Mutating a minibinder against a GntR-type protein

The target was an HTH gntR-type domain-containing protein from the Terrabacteria group: MVEANSVVPLYKQIVRALSDSIDNGTYRPGDKLPTEAELIEQFGVSRITVRSAIKEMEDAGLVERARGKGTFVSSDTQMYAADDRESFTHSCQLAGKQASTRVLEMGWDFPSLRDAKFLGVDDTQKVLRSRRLRLVDGKPTMLETNSYSAALSFLEHESLDDSLMAVLDRQGIKMGPNTRTLEVCYASELEAAYLNVELDSPLLLFVDRRYAPSGEPLFISRQVYCTERLKFYL

The starting binder had 77 residues: RRDVVEFPDPDNPRDIVAALIELVRQQVDSPEQEELLDEAERLLEEADNAPPGSPEANALINRAMRLTLQALSKRRR

Folding the sequences together gives this model.
């Protein structure tokens, strides 16, 4: 039910109503929400208003669209995995594979322009950087290059043989929002050597931008995955 | 940017492959490549009919990924 004379926009009133239905268990993780047509009829509002409400809920991570299938309440199980806690190691365990890590570099170096922009530093100002090779059953699978904010400089003296997230958690670092992008890139000489793939092989490039709950940047992680072994793994 | 896709669920294989299909479709220029991408998309839709995380769903998602990467590798120039 919506109130046309409220100062709260109609689409926000719909977001609240649907969010309450999720919170009280009327819709459970994985459940399908009513269609746009059903919501239009139920709330007596325009299609544009319903679409705006669903878009906001999707942007907030409360629901997911499956093209041609409808809108679904986000699953707690998938959200926990998407929280990126132990994500590489956890994914390998779920697949019955053994994860391992080789720390290739750790030290102070100049960030790339992208990393410097994220961290809010000049690209001529050194930051702590790490490079790790991640392996599945002993085979190179992912090459991770991270740049850290000054708040994380203690990592220089930590073991990163396993989970970075575990180290941060142990040190009381609270994680806020994460944004992730996907690109296709092509293996440089260094990437080809570490990943044991041919020069110019296509790679999947993920870039994670991690923030504190305050919105301060914590670190940016560039992760390139070999596609041939990922095919076998996924 | 058109060549960058943000993930709402970074560890969801289905969403990763869907994003990859979108990225690769922007780069391909032949009917053969488009056919591979169309089949990859169909396999993802079929995976949606299986229980999430099931062996059946994961196999379909993996096949969709392989077809998508195959379309990318057929670039001649």
């Amino acid at each position: 039910m919506v109130e046309a004379n409220s100062v709260v926009p109609l689409y926000k009133q719909i977001v609240r109503a649907l969010s309450d239905s999720i919170d009280n268990g009327t819709y459970r993780p994985g459940d399908k929400l009513p269609t746009e047509a059903e919501l239009i009829e139920q709330f007596g509002v325009s299609r544009i208003t319903v679409r705006s409400a669903i878009k906001e809920m999707e942007d907030a991570g409360l629901v997911e669209r499956a093209r041609g299938k409808g809108t679904f309440v986000s699953s707690d199980t998938q959200m926990y995995a998407a929280d990126d806690r132990e994500s590489f190691t956890h994914s390998c365990q779920l697949a019955g594979k053994q994860a391992s890590t080789r720390v290739l570099e750790m030290g102070w170096d100049f960030p790339s322009l992208r990393d410097a922009k994220f961290l809010g530093v000049d690209d001529t100002q050194k930051v702590l950087r790490s490079r790790r090779l991640r392996l599945v059953d002993g085979k190179p699978t992912m090459l991770e290059t991270n740049s850290y904010s000054a708040a994380l400089s203690f990592l220089e003296h930590e073991s990163l043989d396993d989970s970075l997230m575990a180290v941060l958690d142990r040190q009381g670092i609270k994680m806020g929002p994460n944004t992730r992008t996907l690109e296709v890139c092509y293996a440089s000489e260094l990437e080809a050597a570490y990943l044991n793939v041919e020069l110019d092989s296509p790679l999947l490039l993920f870039v994670d931008r991690r923030y504190a709950p305050s919105g301060e940047p914590l670190f940016i992680s560039r992760q390139v995955y070999c596609t041939e072994r990922l095919k076998f793994y996924l | 940017r058109r060549d960058v896709v943000e993930f709402p669920d970074p560890d969801n294989p289905r969403d990763i492959v869907a994003a990859l299909i979108e990225l690769v479709r922007q780069q391909v220029d032949s009917p053969e490549q488009e056919e591979l991408l169309d089949e990859a998309e169909r396999l993802l839709e079929e995976a949606d009919n299986a229980p999430p995380g099931s062996p059946e769903a994961n196999a379909l998602i993996n096949r969709a990924m392989r077809l998508t990467l195959q379309a990318l590798s057929k670039r001649r120039r």

The site centred on a target strand spanning R180 to V184, with hydrophobic L204, F206 and L230 nearby. The binder's N-terminal loop ran along that strand, and its first and third helices lay against the surrounding surface. All structures and binding effects here were inferred by computation, not observed. Each mutant was compared with the baseline, the best design up to that point.

The first mutant, E56L, replaced a glutamate in the binder's third helix that had no stable contact. Predicted affinity was essentially unchanged, and the mutation was dropped. The binder shifted, but the leucine found no partner either.

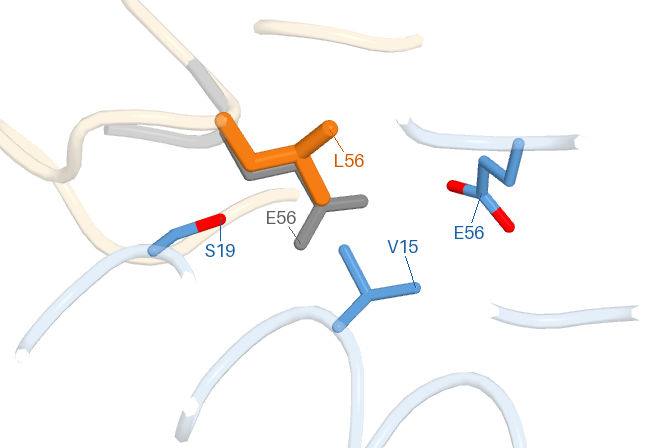
Binder E56L near target V15, S19 and E56, with the old side chain gray, the new one orange and target residues blue. Only one of the repeated predictions is pictured each time, with dashes for its possible hydrogen bonds; the text follows the consensus of the predictions, so the two can differ.

R1V removed an N-terminal arginine lying near the like-charged target R114. The model rated binding about as likely as before, so the baseline stood. The pose moved and the valine touched nothing consistently, suggesting that the repulsion had cost little.

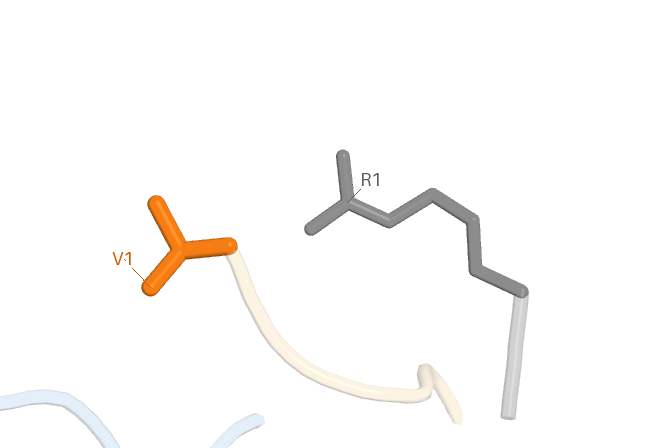
Binder R1V, with no target residue close enough to draw.

L72V shortened a third-helix leucine that rested on target V184 and P202. Predicted affinity decreased, and the leucine stayed. The mutant could not be placed reliably. Valine has less reach and suits helices less well, and either could have mattered.

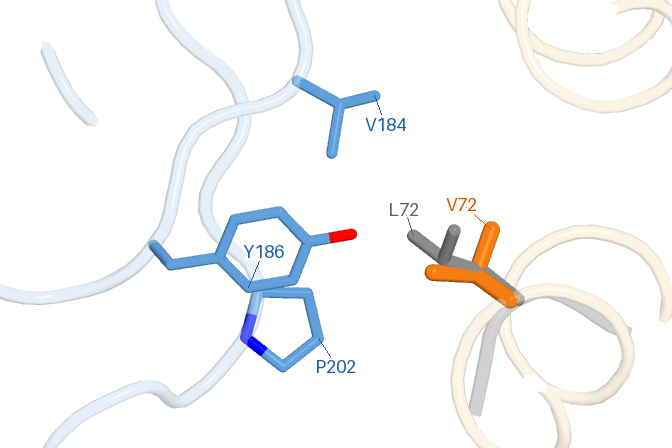
Binder L72V overlaid on the baseline pose, beside target V184, Y186 and P202.

L23R, N58V and N62F came together. Binder L23 lay against target L182 and E183, while both asparagines grazed target L234. This mutant was far less likely to bind, by the model, and was discarded. It had no dependable pose. Putting a charge against L182 was a plausible cause, though not an isolated one.

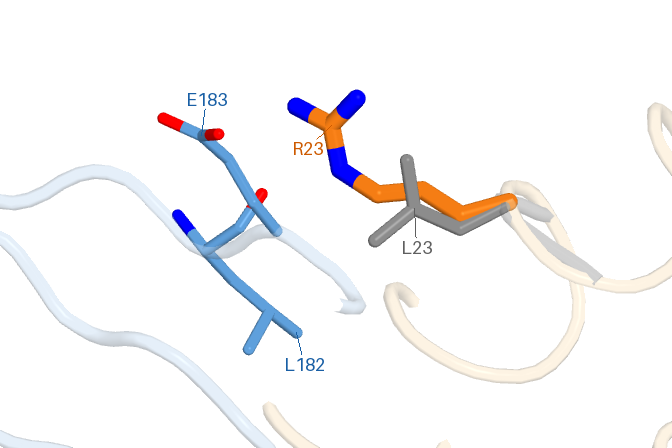
Binder L23R overlaid on the baseline pose, beside target L182 and E183.

D9N, E56Y and N62R changed two binder residues without lasting contacts and one that brushed target K231 and L234. Predicted affinity held level, and none was kept. In a shifted pose, R62 met target M79, while N9 and Y56 remained unengaged.

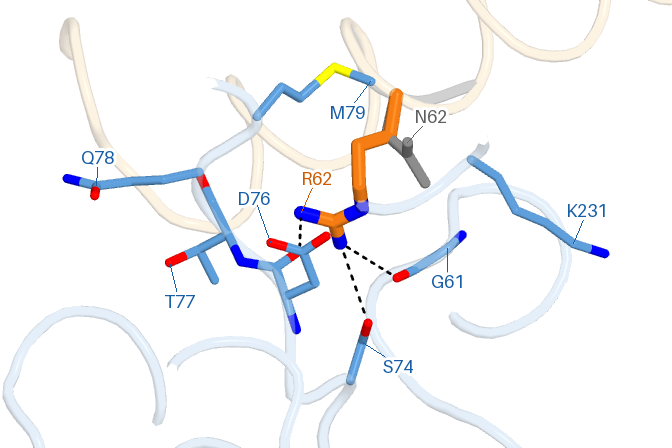
Binder N62R near target D76, T77, Q78, M79 and K231.

S73R lengthened a third-helix serine that had no regular partner. Predicted affinity increased, making this the new baseline. The binder repositioned and the arginine lay against target P202, probably because its long side chain reached surface that serine could not.

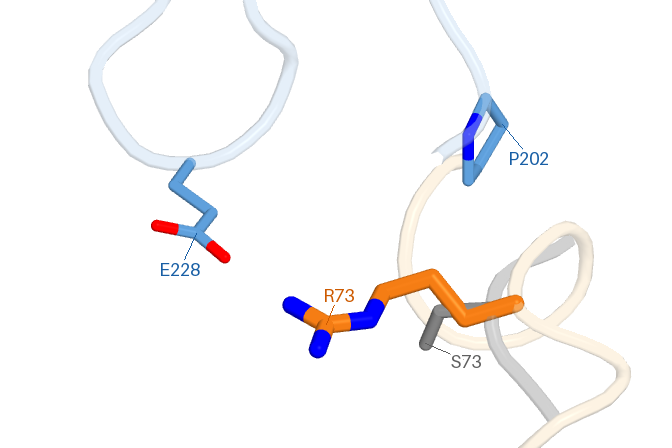
Binder S73R beside target P202 and E228.

R1V, V4Q and F7E altered the N-terminal loop. Binder R1 now barely reached the target, V4 touched target T77 and T181, and F7 covered target R180, L182 and F206. The model judged the mutant less likely to bind, and it was set aside. The pose shifted, with none of the new residues holding a contact. Making two hydrophobic positions polar probably loosened the loop.

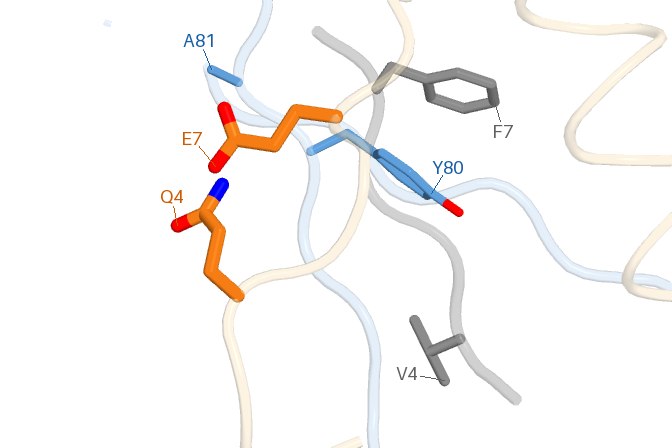
Binder F7E and V4Q, with target Y80 and A81.

E56L was tried again, now alongside R73, with the glutamate still lacking a partner. This time predicted affinity increased, and the mutation was kept. The leucine settled against target L62 in a new pose, where binder F7 formed a backbone hydrogen bond with target R180 and binder P55 met target D23, although contacts with target F232 and L234 were lost. The leucine's value apparently depended on the surrounding design and its pose.

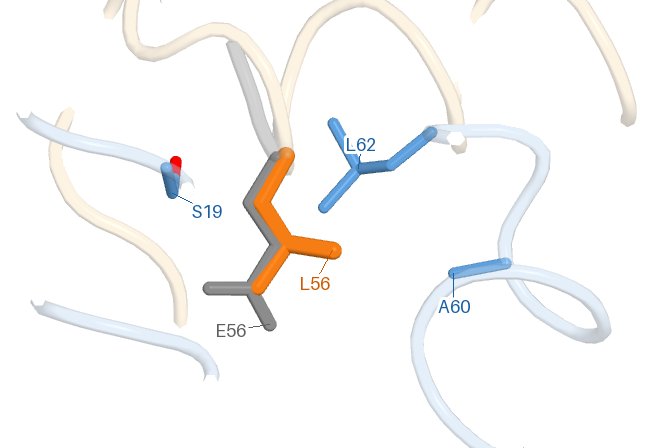
Binder E56L near target S19, A60 and L62.

D11A, A50L and L60Y followed. Binder D11 sat near the like-charged target D83, A50 had no firm contact, and L60 skimmed target A60. The mutant was more likely to bind, by the model, and all three were carried forward. L50 leaned on target R16, Y60 lay on target A60 and hydrogen-bonded to target E56, and binder E46 gained a salt bridge with target K12. Both reduced repulsion and a better-covered helical face may have helped.

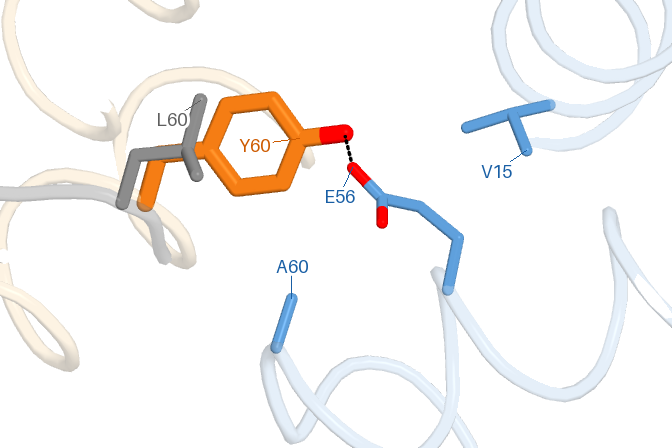
Binder L60Y with target V15, E56 and A60.

L23P replaced the first-helix leucine resting on target L182 and E183. Predicted affinity decreased sharply, so the leucine was retained. Proline held no contact there and, lacking a backbone NH, probably disturbed the helix. Together with the L23R mutant, this suggested a need for a helix-friendly hydrophobic residue.

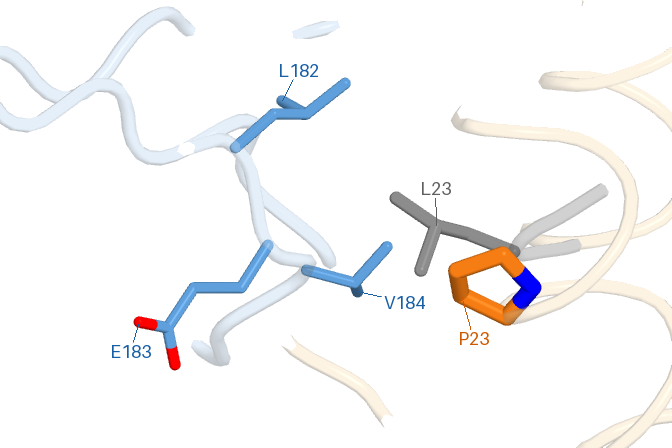
Binder L23P beside target L182, E183 and V184.

F7D, N49E and R63Y were combined. Binder F7 touched target L182 and R180 and paired with the latter's backbone, N49 was unengaged, and R63 hydrogen-bonded to the backbone of target D59. By the model, binding became much less likely, and the set was rejected. Y63 still lay on target D59 and A60, but D7 and E49 held nothing, and neighbouring loop contacts disappeared. As with F7E, an acid seemed ill suited to this greasy spot, although neither was tested alone.

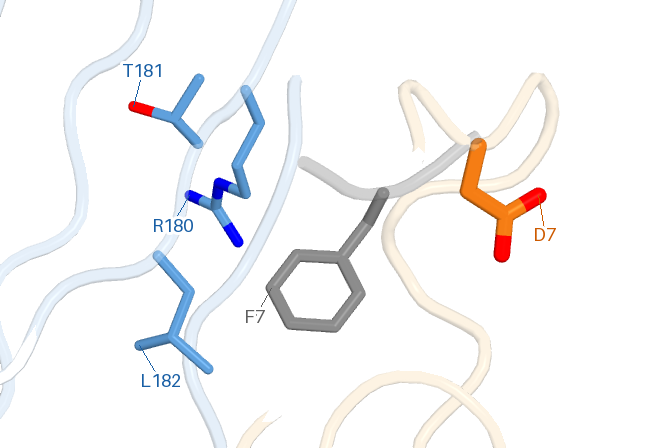
Binder F7D by target R180, T181 and L182.

I61V trimmed a third-helix isoleucine that touched target M79. Predicted affinity hardly moved, and the baseline remained. The valine lost that contact, which therefore seemed dispensable.

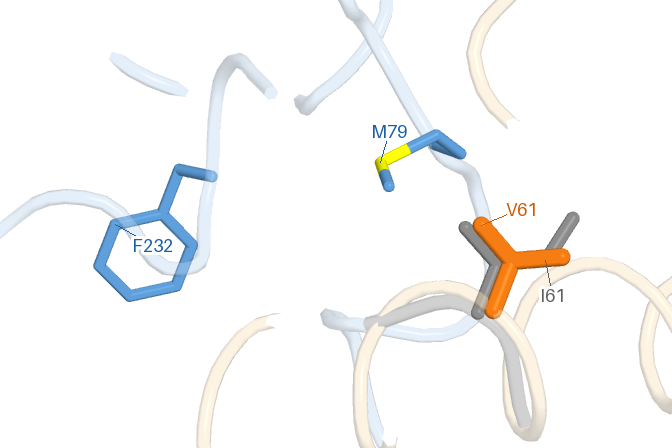
Binder I61V near target M79 and F232.

Q27Y replaced a first-helix glutamine hydrogen-bonded to target Y186. The result was a decrease in predicted affinity, and glutamine stayed. The tyrosine only grazed Y186, and several contacts with target M79 vanished. The bulky ring presumably could not reproduce the flexible amide's bond.

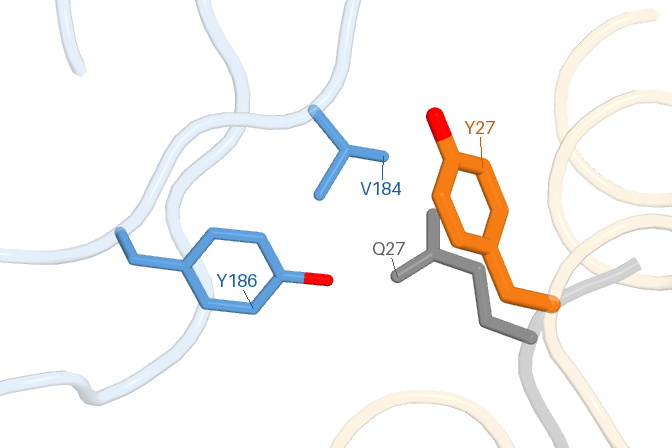
Binder Q27Y beside target V184 and Y186.

F7L changed the loop phenylalanine that lay on target R180 and L182. The model found this mutant more likely to bind, and it became the baseline. Leucine preserved the backbone bond and side-chain contact with R180 and touched target F206 in place of L182, while binder P10 also engaged R180. The position seemed to need hydrophobicity but not an aromatic ring.

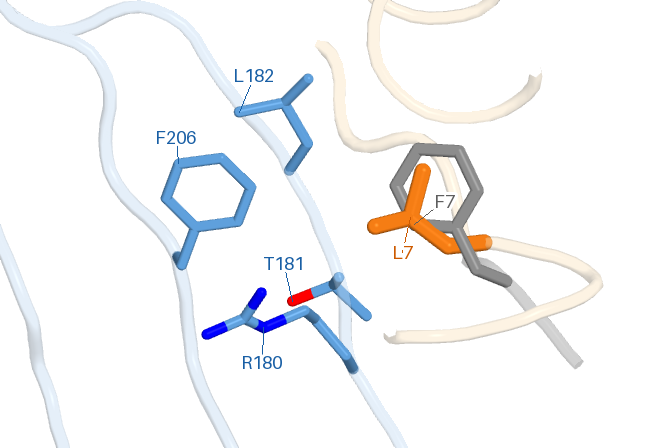
Binder F7L with target R180, T181, L182 and F206.

P55A, L56R and N62R altered the third helix. Binder P55 touched target I22 and D23, L56 touched target V15, and N62 skimmed target K231, F232 and L234. Predicted affinity stayed about the same, so none was adopted. A55 hydrogen-bonded to target D23 through its backbone, R56 formed a salt bridge with target E56, and R62 reached target D76 and T77. These gains may have been offset by the loss of binder E46's salt bridge and binder Y60's hydrogen bond.

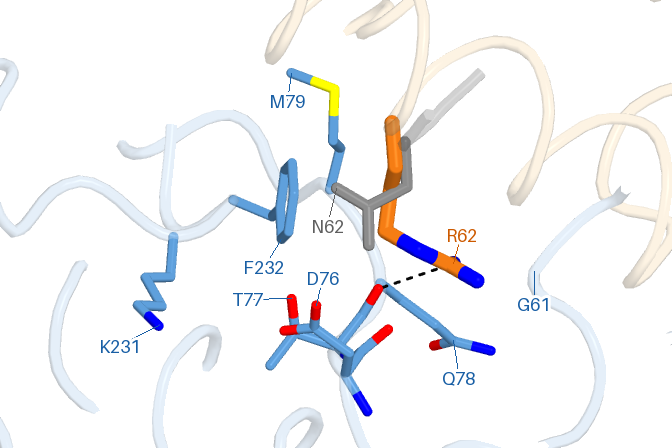
Binder N62R among target D76, T77, Q78, M79, K231 and F232.

P55S alone replaced the proline lying against target I22 and D23. The model saw no appreciable change in the likelihood of binding, and the baseline stood. Serine hydrogen-bonded to D23 through both backbone and side chain, apparently an even trade for the proline's packing.

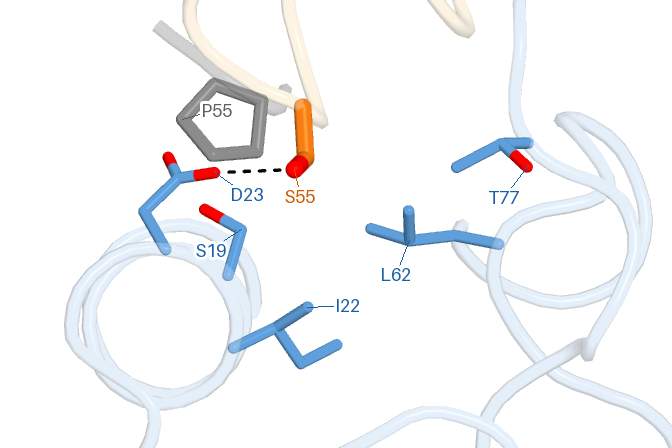
Binder P55S near target S19, I22 and D23.

L20A, P55S and N62R were then combined. Binder L20 rested on target L204, P55 on target I22 and D23, and N62 lightly on target K231, F232 and L234. Predicted affinity increased, and all three were kept. S55 again bonded to D23, while A20 and R62 made only glancing contacts. These contacts did not explain the gain, and since P55S alone had been neutral, the other mutations or the combination probably mattered.

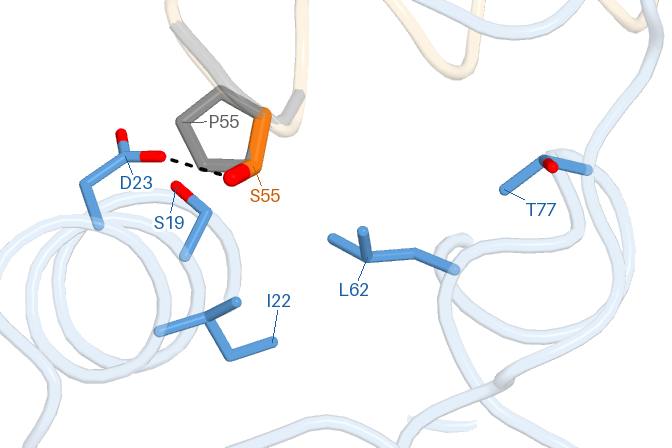
Binder P55S in the triple mutant, near target S19, I22, D23 and L62.

That mutant was the best overall, with a confidently modelled interface and a predicted affinity far above the starting binder's. It carried F7L, D11A, L20A, A50L, P55S, E56L, L60Y, N62R and S73R: RRDVVELPDPANPRDIVAAAIELVRQQVDSPEQEELLDEAERLLEEADNLPPGSSLANAYIRRAMRLTLQALRKRRR

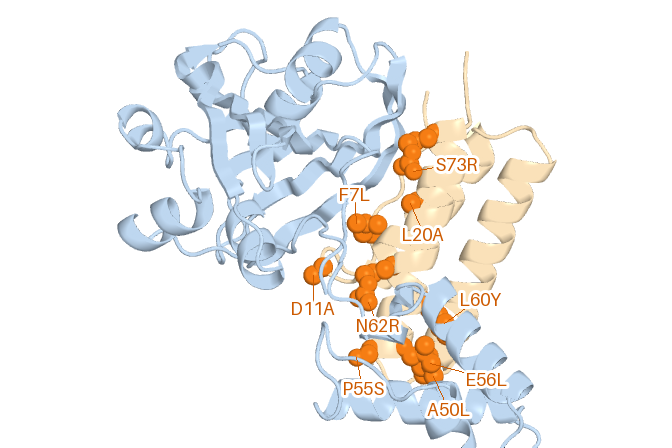
The whole final complex, with the target pale blue, the binder pale orange and the mutated side chains as orange spheres.

For this target, the predictions favored a binder loop paired with the backbone of target R180 and L182, with a hydrophobic residue, preferably leucine, at binder position 7. They favored leucines at binder 23, against target L182, and binder 72, against target V184 and P202, along with glutamine at 27 to bond with target Y186 and arginine at 73 near target P202 and T227. On the target's helical face, binder L56 helped in the right setting, and L50 and Y60 belonged to a favorable combination. The predictions argued against proline at binder 23, valine at 72 and tyrosine at 27 and, less certainly because other mutations came with them, against acids at 7 and arginine at 23.